Student: The target is a DUF1492 domain-containing protein, with this sequence: MQKNIERIESLEEMTAKEYLNQVRNLESKMKILKEEIDTLREMVVSTGAIQQGERVLSSGTQDKMAETICKINEKECEWNDLMREFALSRANVIINIQKLNNPEYEQILYKRYCQSKKWEEIALEMNISYRHVLRLHGYALKDIEPVLNVS

The starting design is a 67-residue minibinder: MTEEERLALALIDFAREFVKERPEKVGGGFNFMIALGFSEDDAKKVLSGDDGYDFEAIARRVVAAAQ

The two are predicted to dock like this:
């Protein structure tokens, strides 16, 4: 835990937007990998049902299922690694957002980067215009820059 | 709360949200909590779905145990 905090802080040379987008980028990678895993699992279930119903098995089909199950296991391990990285990155971002001590800036950054909400959704939830959301976002990025440049 | 305790609490909150959205992944969540240094009892409380536990106390315990 402490080493991960220090590692993230040593990357403070990144722009504020790049730092905050790490969270969303990791979430996107996890979603893509989850879809791949789900697709592979569907292939195994469908093939297994055909194998039972026909009672005629080829060695090529059994080898393919074994390869697919092995691939699933590899991708599940990769997904778990991404999930750990996402959780740590998200937690670190939340802590730094809280240091702003500005409720509007904190809400904008949290909703956008930690909750992955669209600008229009954020505007509706905060009951302000889309343009005002974008302006607050720009100010929030400027305010968080010195927080992220702590040495 | 110290910054380390706040980090631990944020991770606890993430784990609670994660298991509510993905209950089939509770086993992976447990291993994650153990790897971070939480006790088995505290990890079970966090992943239980019960919001009634003192999660700040859990955060303080894991930080204290890491010293």
């Amino acid at each position: 835990m402490q080493k991960n905090i220090e590692r993230i802080e040593s990357l403070e040379e990144m722009t504020a937007k790049e730092y905050l987008n790490q969270v969303r980028n990791l979430e996107s990678k996890m979603k893509i990998l989850k879809e791949e895993i789900d697709t592979l699992r569907e292939m195994v279930v469908s093939t297994g049902a055909i194998q039972q119903g026909e009672r005629v098995l080829s060695s090529g089909t059994q080898d393919k299922m074994a390869e697919t199950i092995c691939k699933i296991n590899e991708k599940e391990c990769e997904w778990n690694d991404l999930m750990r990285e996402f959780a740590l990155s998200r937690a670190n971002v939340i802590i730094n957002i809280q240091k702003l001590n500005n409720p509007e800036y904190e809400q904008i950054l949290y909703k956008r980067y930690c909750q992955s909400k669209k600008w229009e959704e954020i505007a509706l939830e905060m009951n302000i215009s889309y343009r005002h959301v974008l302006r607050l976002h720009g100010y929030a990025l400027k305010d968080i820059e010195p927080v992220l440049n702590v040495s | 709360m110290t910054e380390e305790e706040r980090l631990a609490l944020a991770l606890i909150d993430f784990a609670r949200e994660f298991v509510k959205e993905r209950p089939e992944k509770v086993g992976g969540g447990f291993n994650f909590m153990i790897a971070l240094g939480f006790s088995e009892d505290d990890a079970k409380k966090v992943l239980s779905g019960d919001d009634g536990y003192d999660f700040e106390a859990i955060a303080r315990r894991v930080v204290a145990a890491a010293q």

Where do the two meet?

Tutor: Mostly along a helical stretch of the target. From the binder's first helix, L7, A10, L11, F14 and F18 cover a nonpolar strip formed by target W79, M83, F86, A87, L88, A91 and I95, while binder E3 and E17 form salt bridges with target K99 and R90. The binder's second helix contributes K25 and F32. All the structures and binding effects described here are computed predictions, not laboratory measurements. Each design is compared with the reference, meaning the best design so far, and substitutions always refer to binder positions.

Student: What does K25->M do to the starting design?

Tutor: It gives a poorer predicted binder. K25 forms a salt bridge with target E76 and rests against target W79. Methionine cannot supply that charge, which may be the cost, but the variant's placement is too uncertain to read new contacts from.

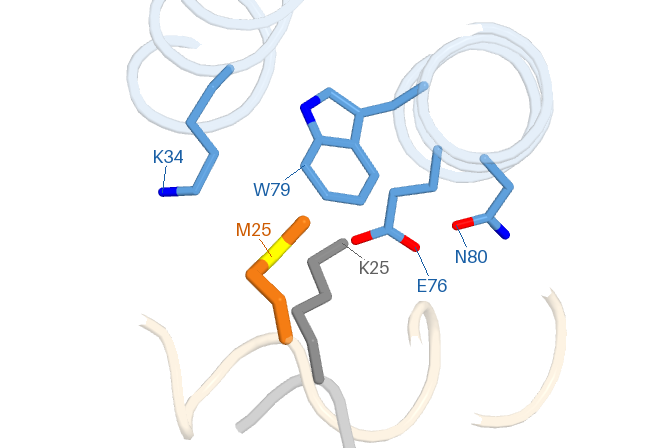
K25->M is shown with the old side chain in gray, the new one in orange, and target K34, E76, W79 and N80 in blue. Each close-up shows one of several predicted models, with close polar atoms joined by dashes; a bond that most other predictions lack is treated as absent in the text.

Student: And F32->L, further along the second helix?

Tutor: This design is predicted to bind worse, so the start remains the reference. F32 lies against target R84 and A87. With the smaller leucine, no reliable arrangement of the complex emerges, leaving the cause unclear.

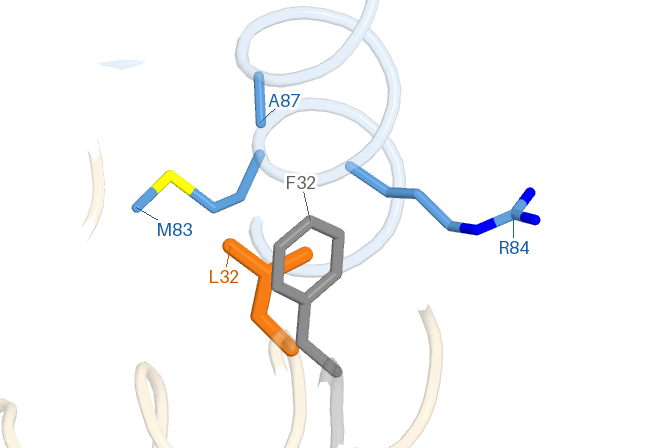
F32->L appears beside target M83, R84 and A87.

Student: How does A35->S fare?

Tutor: The calculation favors it, and it becomes the reference. A35, in the second helix, has no consistent contact with the target, whereas serine grazes target R84. Elsewhere, binder L7 gains contact with target N92, and binder R22 is no longer near the similarly charged target K34. A small polar group may suit the arginine's surroundings, though those distant shifts could also contribute.

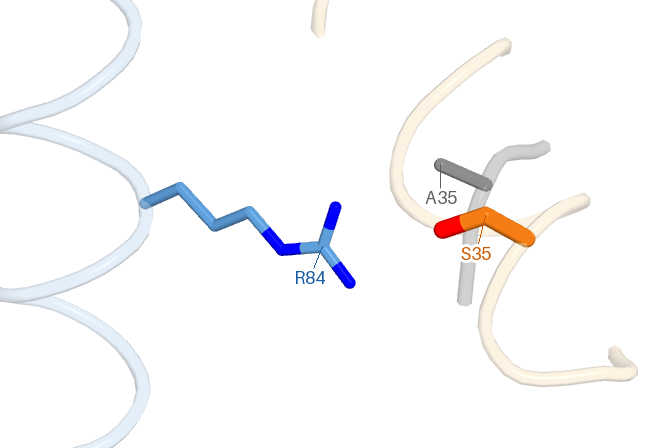
A35->S is drawn with target R84.

Student: What about a longer polar side chain there, S35->Q?

Tutor: That is expected to be a weaker binder, so serine stays. Glutamine only brushes target R84, just as serine does. Its extra length adds no interaction, and the contacts do not explain the decline.

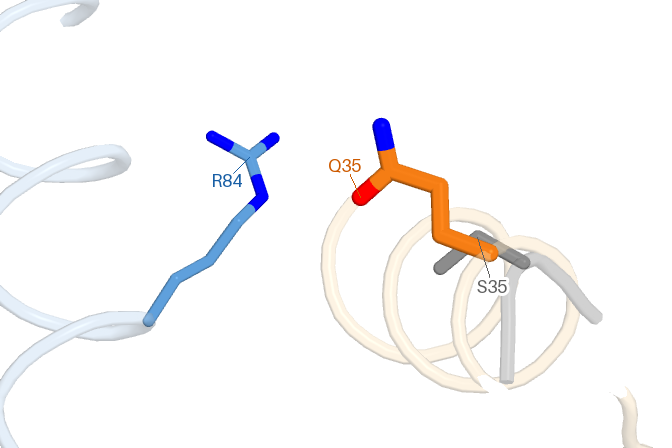
S35->Q is shown next to target R84.

Student: In the first helix, what comes of F18->Y?

Tutor: It is disfavored by the calculation. Both rings sit against target W79 and M83. Tyrosine's hydroxyl may be awkward to accommodate beside these nonpolar residues, but that is an inference, since the partners are unchanged.

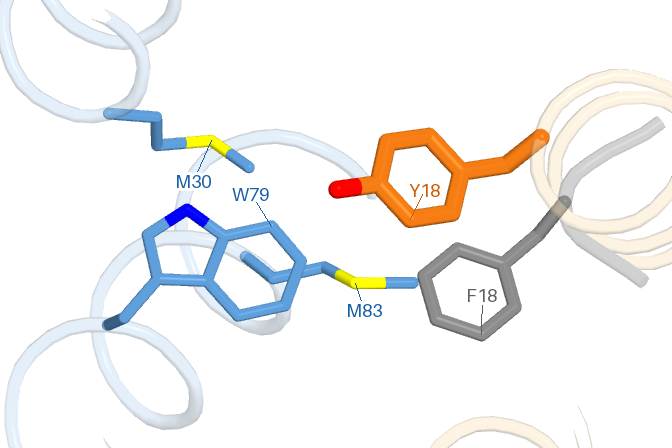
F18->Y appears with target M30, W79 and M83.

Student: Suppose the ring at 32 grows, with F32->W?

Tutor: The design is predicted to bind far worse. Phenylalanine's packing against target R84 and A87 gives way to a complex with no dependable placement. Tryptophan may simply be too bulky for this spot.

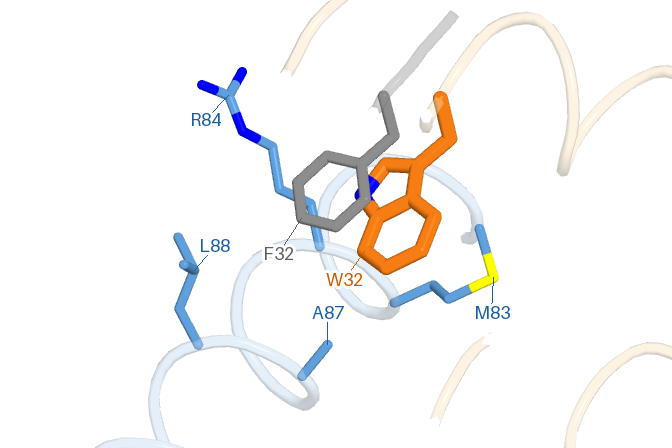
F32->W is shown among target M83, R84, A87 and L88.

Student: And F32->L on the present reference, which carries S35?

Tutor: Here it is a far better predicted binder, and becomes the reference. Where phenylalanine contacts target R84 and A87, leucine contacts M83 and R84, plausibly fitting its branched side chain against the flexible methionine. The earlier, disfavored leucine design differs only in having alanine at 35, so the predicted effect at one position depends on its neighbor a helical turn away.

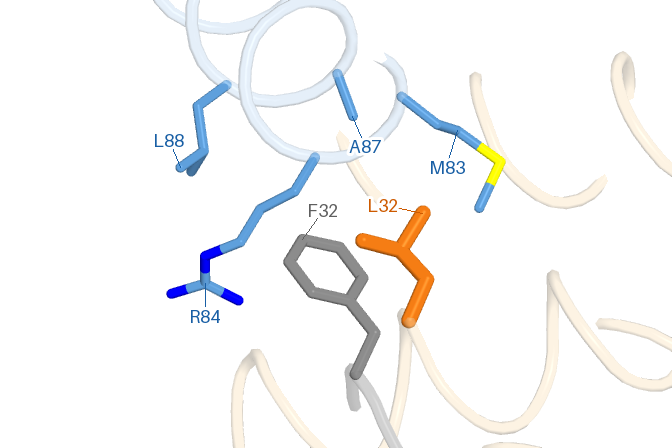
F32->L is drawn with target M83, R84, A87 and L88.

Student: What happens with A10->I + V62->A?

Tutor: The pair is predicted to bind better, and both substitutions are carried forward. In the first helix, A10 touches target A91 and I94, and isoleucine extends that coverage to I95. Position 62, in the fourth helix, has no lasting target contact either way. Binder R6 also gains a hydrogen bond to target Q98, while binder E17 loses its salt bridge with target R90. Fuller nonpolar packing at 10 is a plausible cause, but neither substitution appears alone, so the credit cannot be assigned.

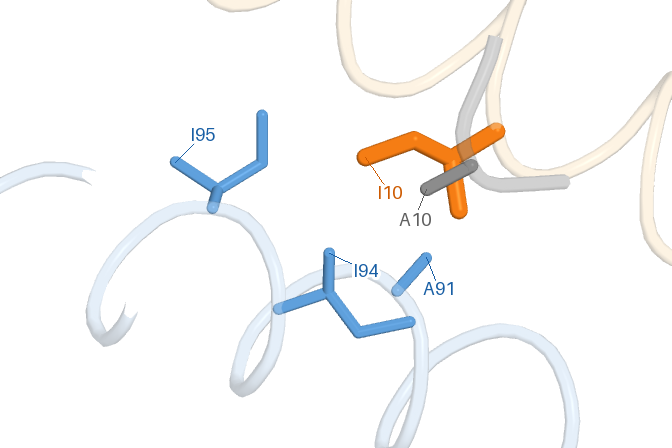
A10->I is shown against target A91, I94 and I95.

Student: How does L32->A compare with that reference?

Tutor: It is a poorer predicted binder, and leucine is kept. Alanine gives up target M83 and only skims R84. Binder K25 and L36 pick up contacts with target W79 and R84, respectively, but the hydrogen bond from binder R6 to target Q98 disappears. A methyl group seems too small to fill leucine's space.

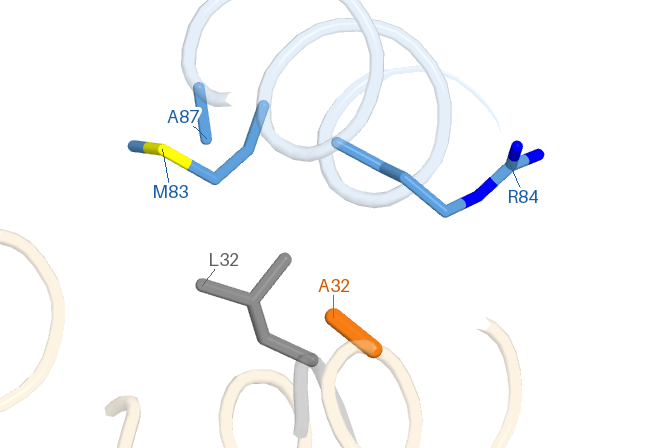
L32->A appears near target M83, R84 and A87.

Student: What about F14->L, in the first helix?

Tutor: A much weaker binder is expected. F14 spans target M83, F86, A87 and R90, while leucine retains only A87 and R90. Binder F18 also loses target W79, although binder L32 gains target A87. The broad aromatic ring probably covers the center of the strip in a way leucine cannot.

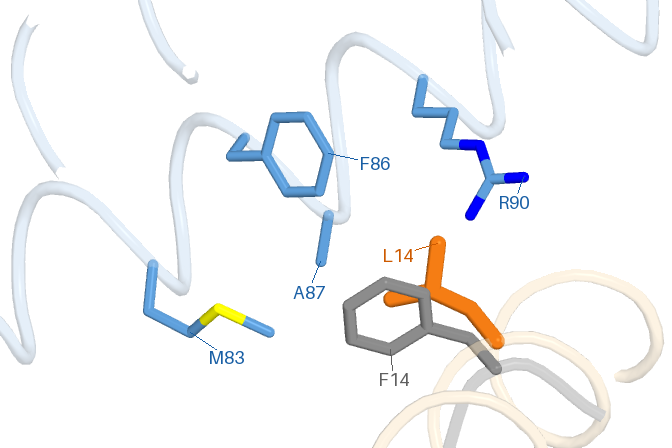
F14->L is drawn among target M83, F86, A87 and R90.

Student: And F18->V, one turn along?

Tutor: It is predicted to bind about as well, and the reference keeps F18. Valine loses the ring's contacts with target W79 and M83, and binder L7 slips away from target N92. That packing is apparently dispensable here, even though tyrosine at 18 is disfavored. A residue can touch the target without contributing much.

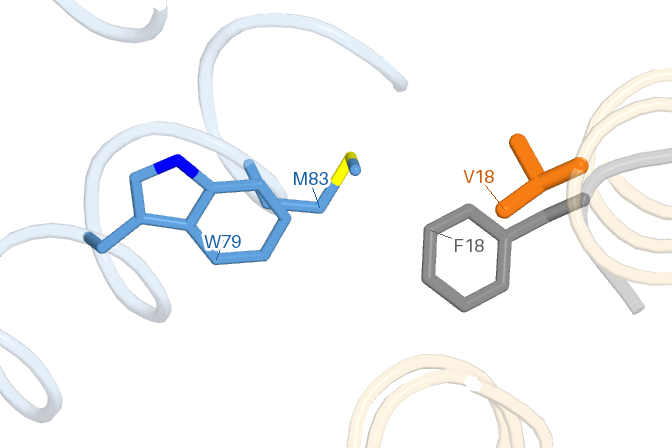
F18->V is shown with target W79 and M83.

Student: What does a negative charge do, as in S35->E?

Tutor: The calculation disfavors it. In the current reference, S35 has a backbone hydrogen bond with target R84, and glutamate makes a salt bridge with that arginine instead. An exposed charge pair may not repay the cost of shedding water and restraining a long side chain. Together with glutamine's result, this suggests that a compact residue suits position 35.

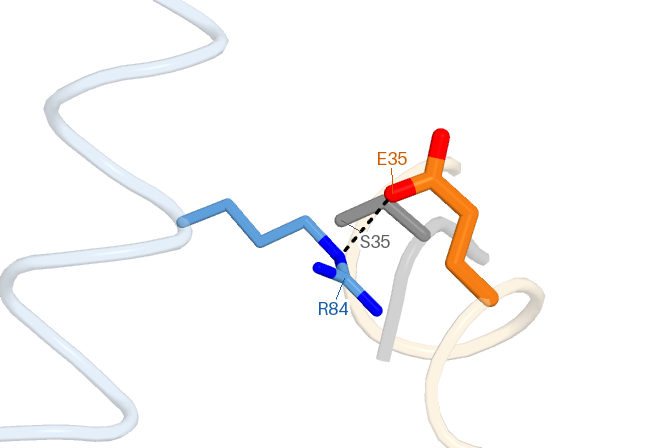
S35->E appears alongside target R84.

Student: How about L7->K, early in the first helix?

Tutor: This is expected to be a stronger binder, and it takes over as the reference. Leucine lies against target A91, N92 and I95. Lysine gives up A91, keeps I95 and forms a hydrogen bond with N92. It seems suited to this mixed surface, offering a hydrocarbon stem to the isoleucine and an amino group to the asparagine.

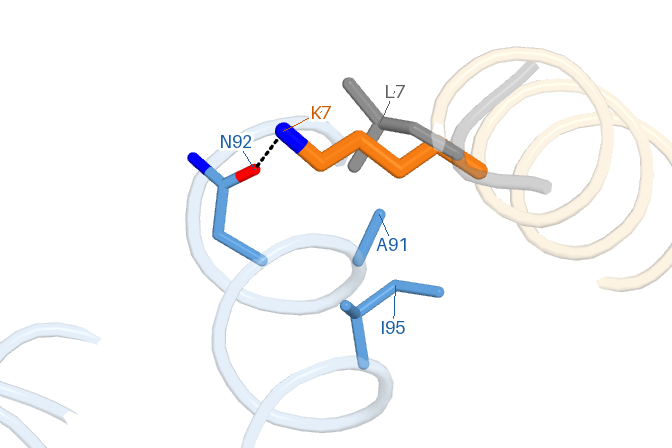
L7->K is drawn beside target A91, N92 and I95.

Student: With K7 in place, what does F14->L do?

Tutor: It is predicted to bind worse. Leucine now reaches target F86, A87 and R90, but misses phenylalanine's contact with M83. Binder E17 regains its salt bridge with target R90 and binder L32 adds target A87, apparently without making up the difference. Both backgrounds therefore favor keeping the ring.

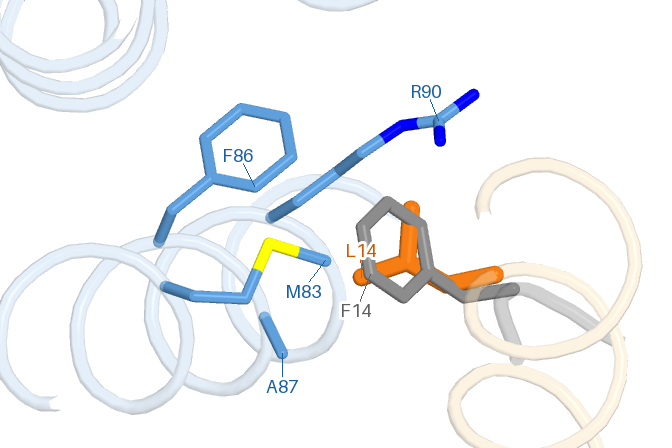
F14->L is shown with target M83, F86, A87 and R90.

Student: What is the effect of R6->S?

Tutor: The calculation has no real preference, so R6 stays. This first-helix arginine leans on target I95, which serine scarcely reaches. The contact seems to matter little, perhaps because binder E3, K7 and I10 also cover that residue.

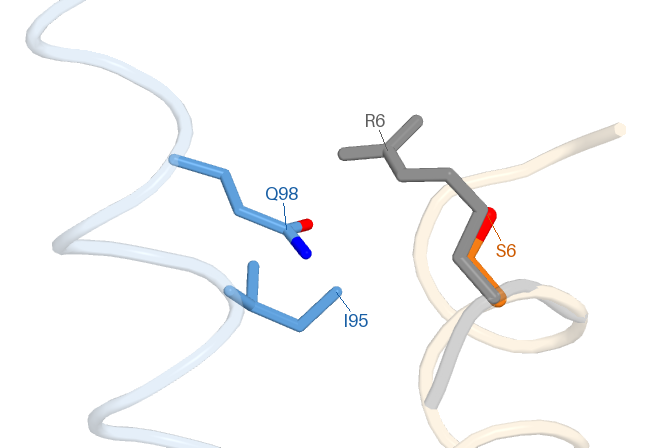
R6->S appears near target I95 and Q98.

Student: And a change of branching, L11->I?

Tutor: It is a comparable predicted binder and is not carried forward. Leucine meets target A87, L88 and A91, while isoleucine keeps only A91. Meanwhile, binder K7, L32 and L36 gain packing against target N92, A87 and R84, respectively, which may offset the loss.

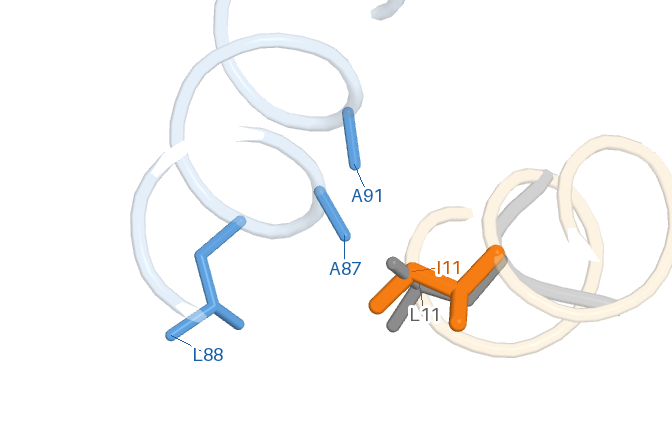
L11->I is drawn against target A87, L88 and A91.

Student: How does L32->W turn out?

Tutor: The design is expected to be a weaker binder, so L32 remains. Tryptophan keeps target R84 but trades M83 for A87. Binder S35 loses its backbone hydrogen bond with target R84, and binder L36 loses target L88. Binder K25 recovers its contacts with target E76 and W79, but binder R22 again approaches the positive charge of target K34. The large ring probably shifts how the second helix sits.

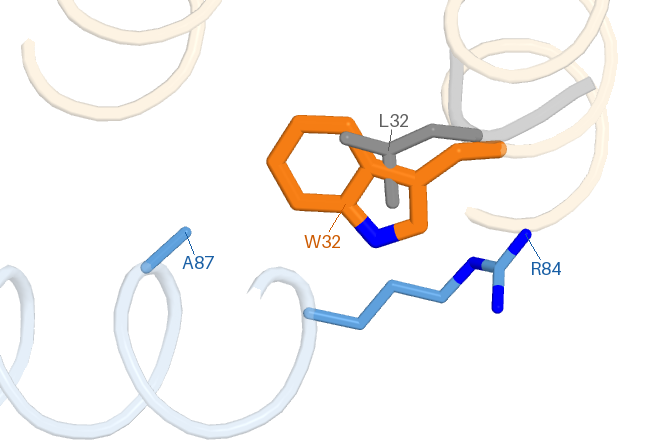
L32->W is shown with target R84 and A87, with the old binder superimposed on the new pose.

Student: What about reversing a charge with E21->K?

Tutor: It is predicted to bind about the same, leaving the reference unchanged. Position 21 lies in the loop after the first helix, and neither side chain engages the target consistently, which probably explains the indifference.

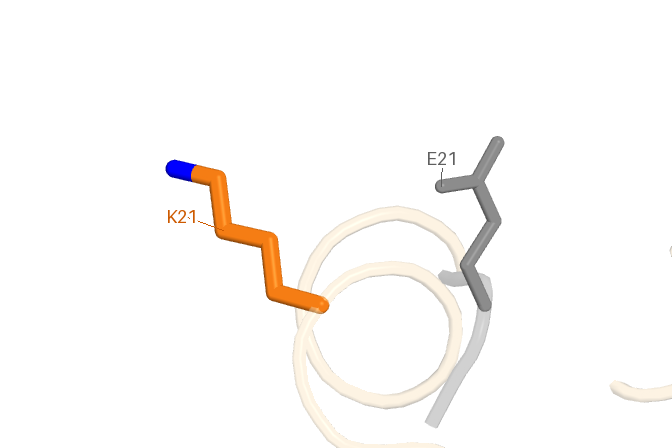
E21->K is shown with the old binder superimposed on the new pose and no target residue near enough to draw.

Student: Which design is best overall?

Tutor: The one carrying L7->K + A10->I + F32->L + A35->S + V62->A. It is a far better predicted binder than the start, and its interface is modelled with confidence. Its sequence is: MTEEERKALILIDFAREFVKERPEKVGGGFNLMISLGFSEDDAKKVLSGDDGYDFEAIARRAVAAAQ

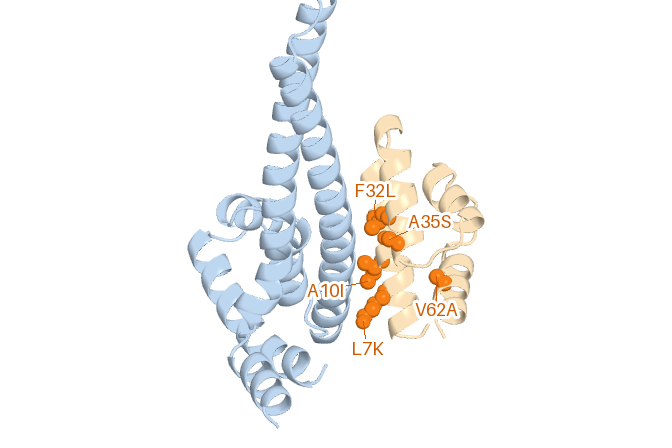
The whole final complex is shown with the target in pale blue, the binder in pale orange, and side chains that differ from the start as orange spheres.

Student: So what does this target want from a binder?

Tutor: The predictions favor a nonpolar helical face with polar partners at its edges. At the center, they prefer phenylalanine at binder position 14, spread over target M83, F86, A87 and R90. Aliphatic residues continue the packing around target A91: leucine or isoleucine at 11, and isoleucine at 10, though its support comes only from a paired substitution. At the edge, lysine is favored at 7, where it reaches both target N92 and I95.

On the second helix, the favored combination is leucine at 32 with serine at 35, set against target M83 and R84. Binder positions 6 and 21 tolerate the substitutions examined, and 18 accepts valine.

The predictions argue against shrinking F14 to leucine, placing tryptophan or alanine at 32, lengthening 35 to glutamine or glutamate, adding a hydroxyl to F18 and, at least in the starting design, replacing K25 with methionine.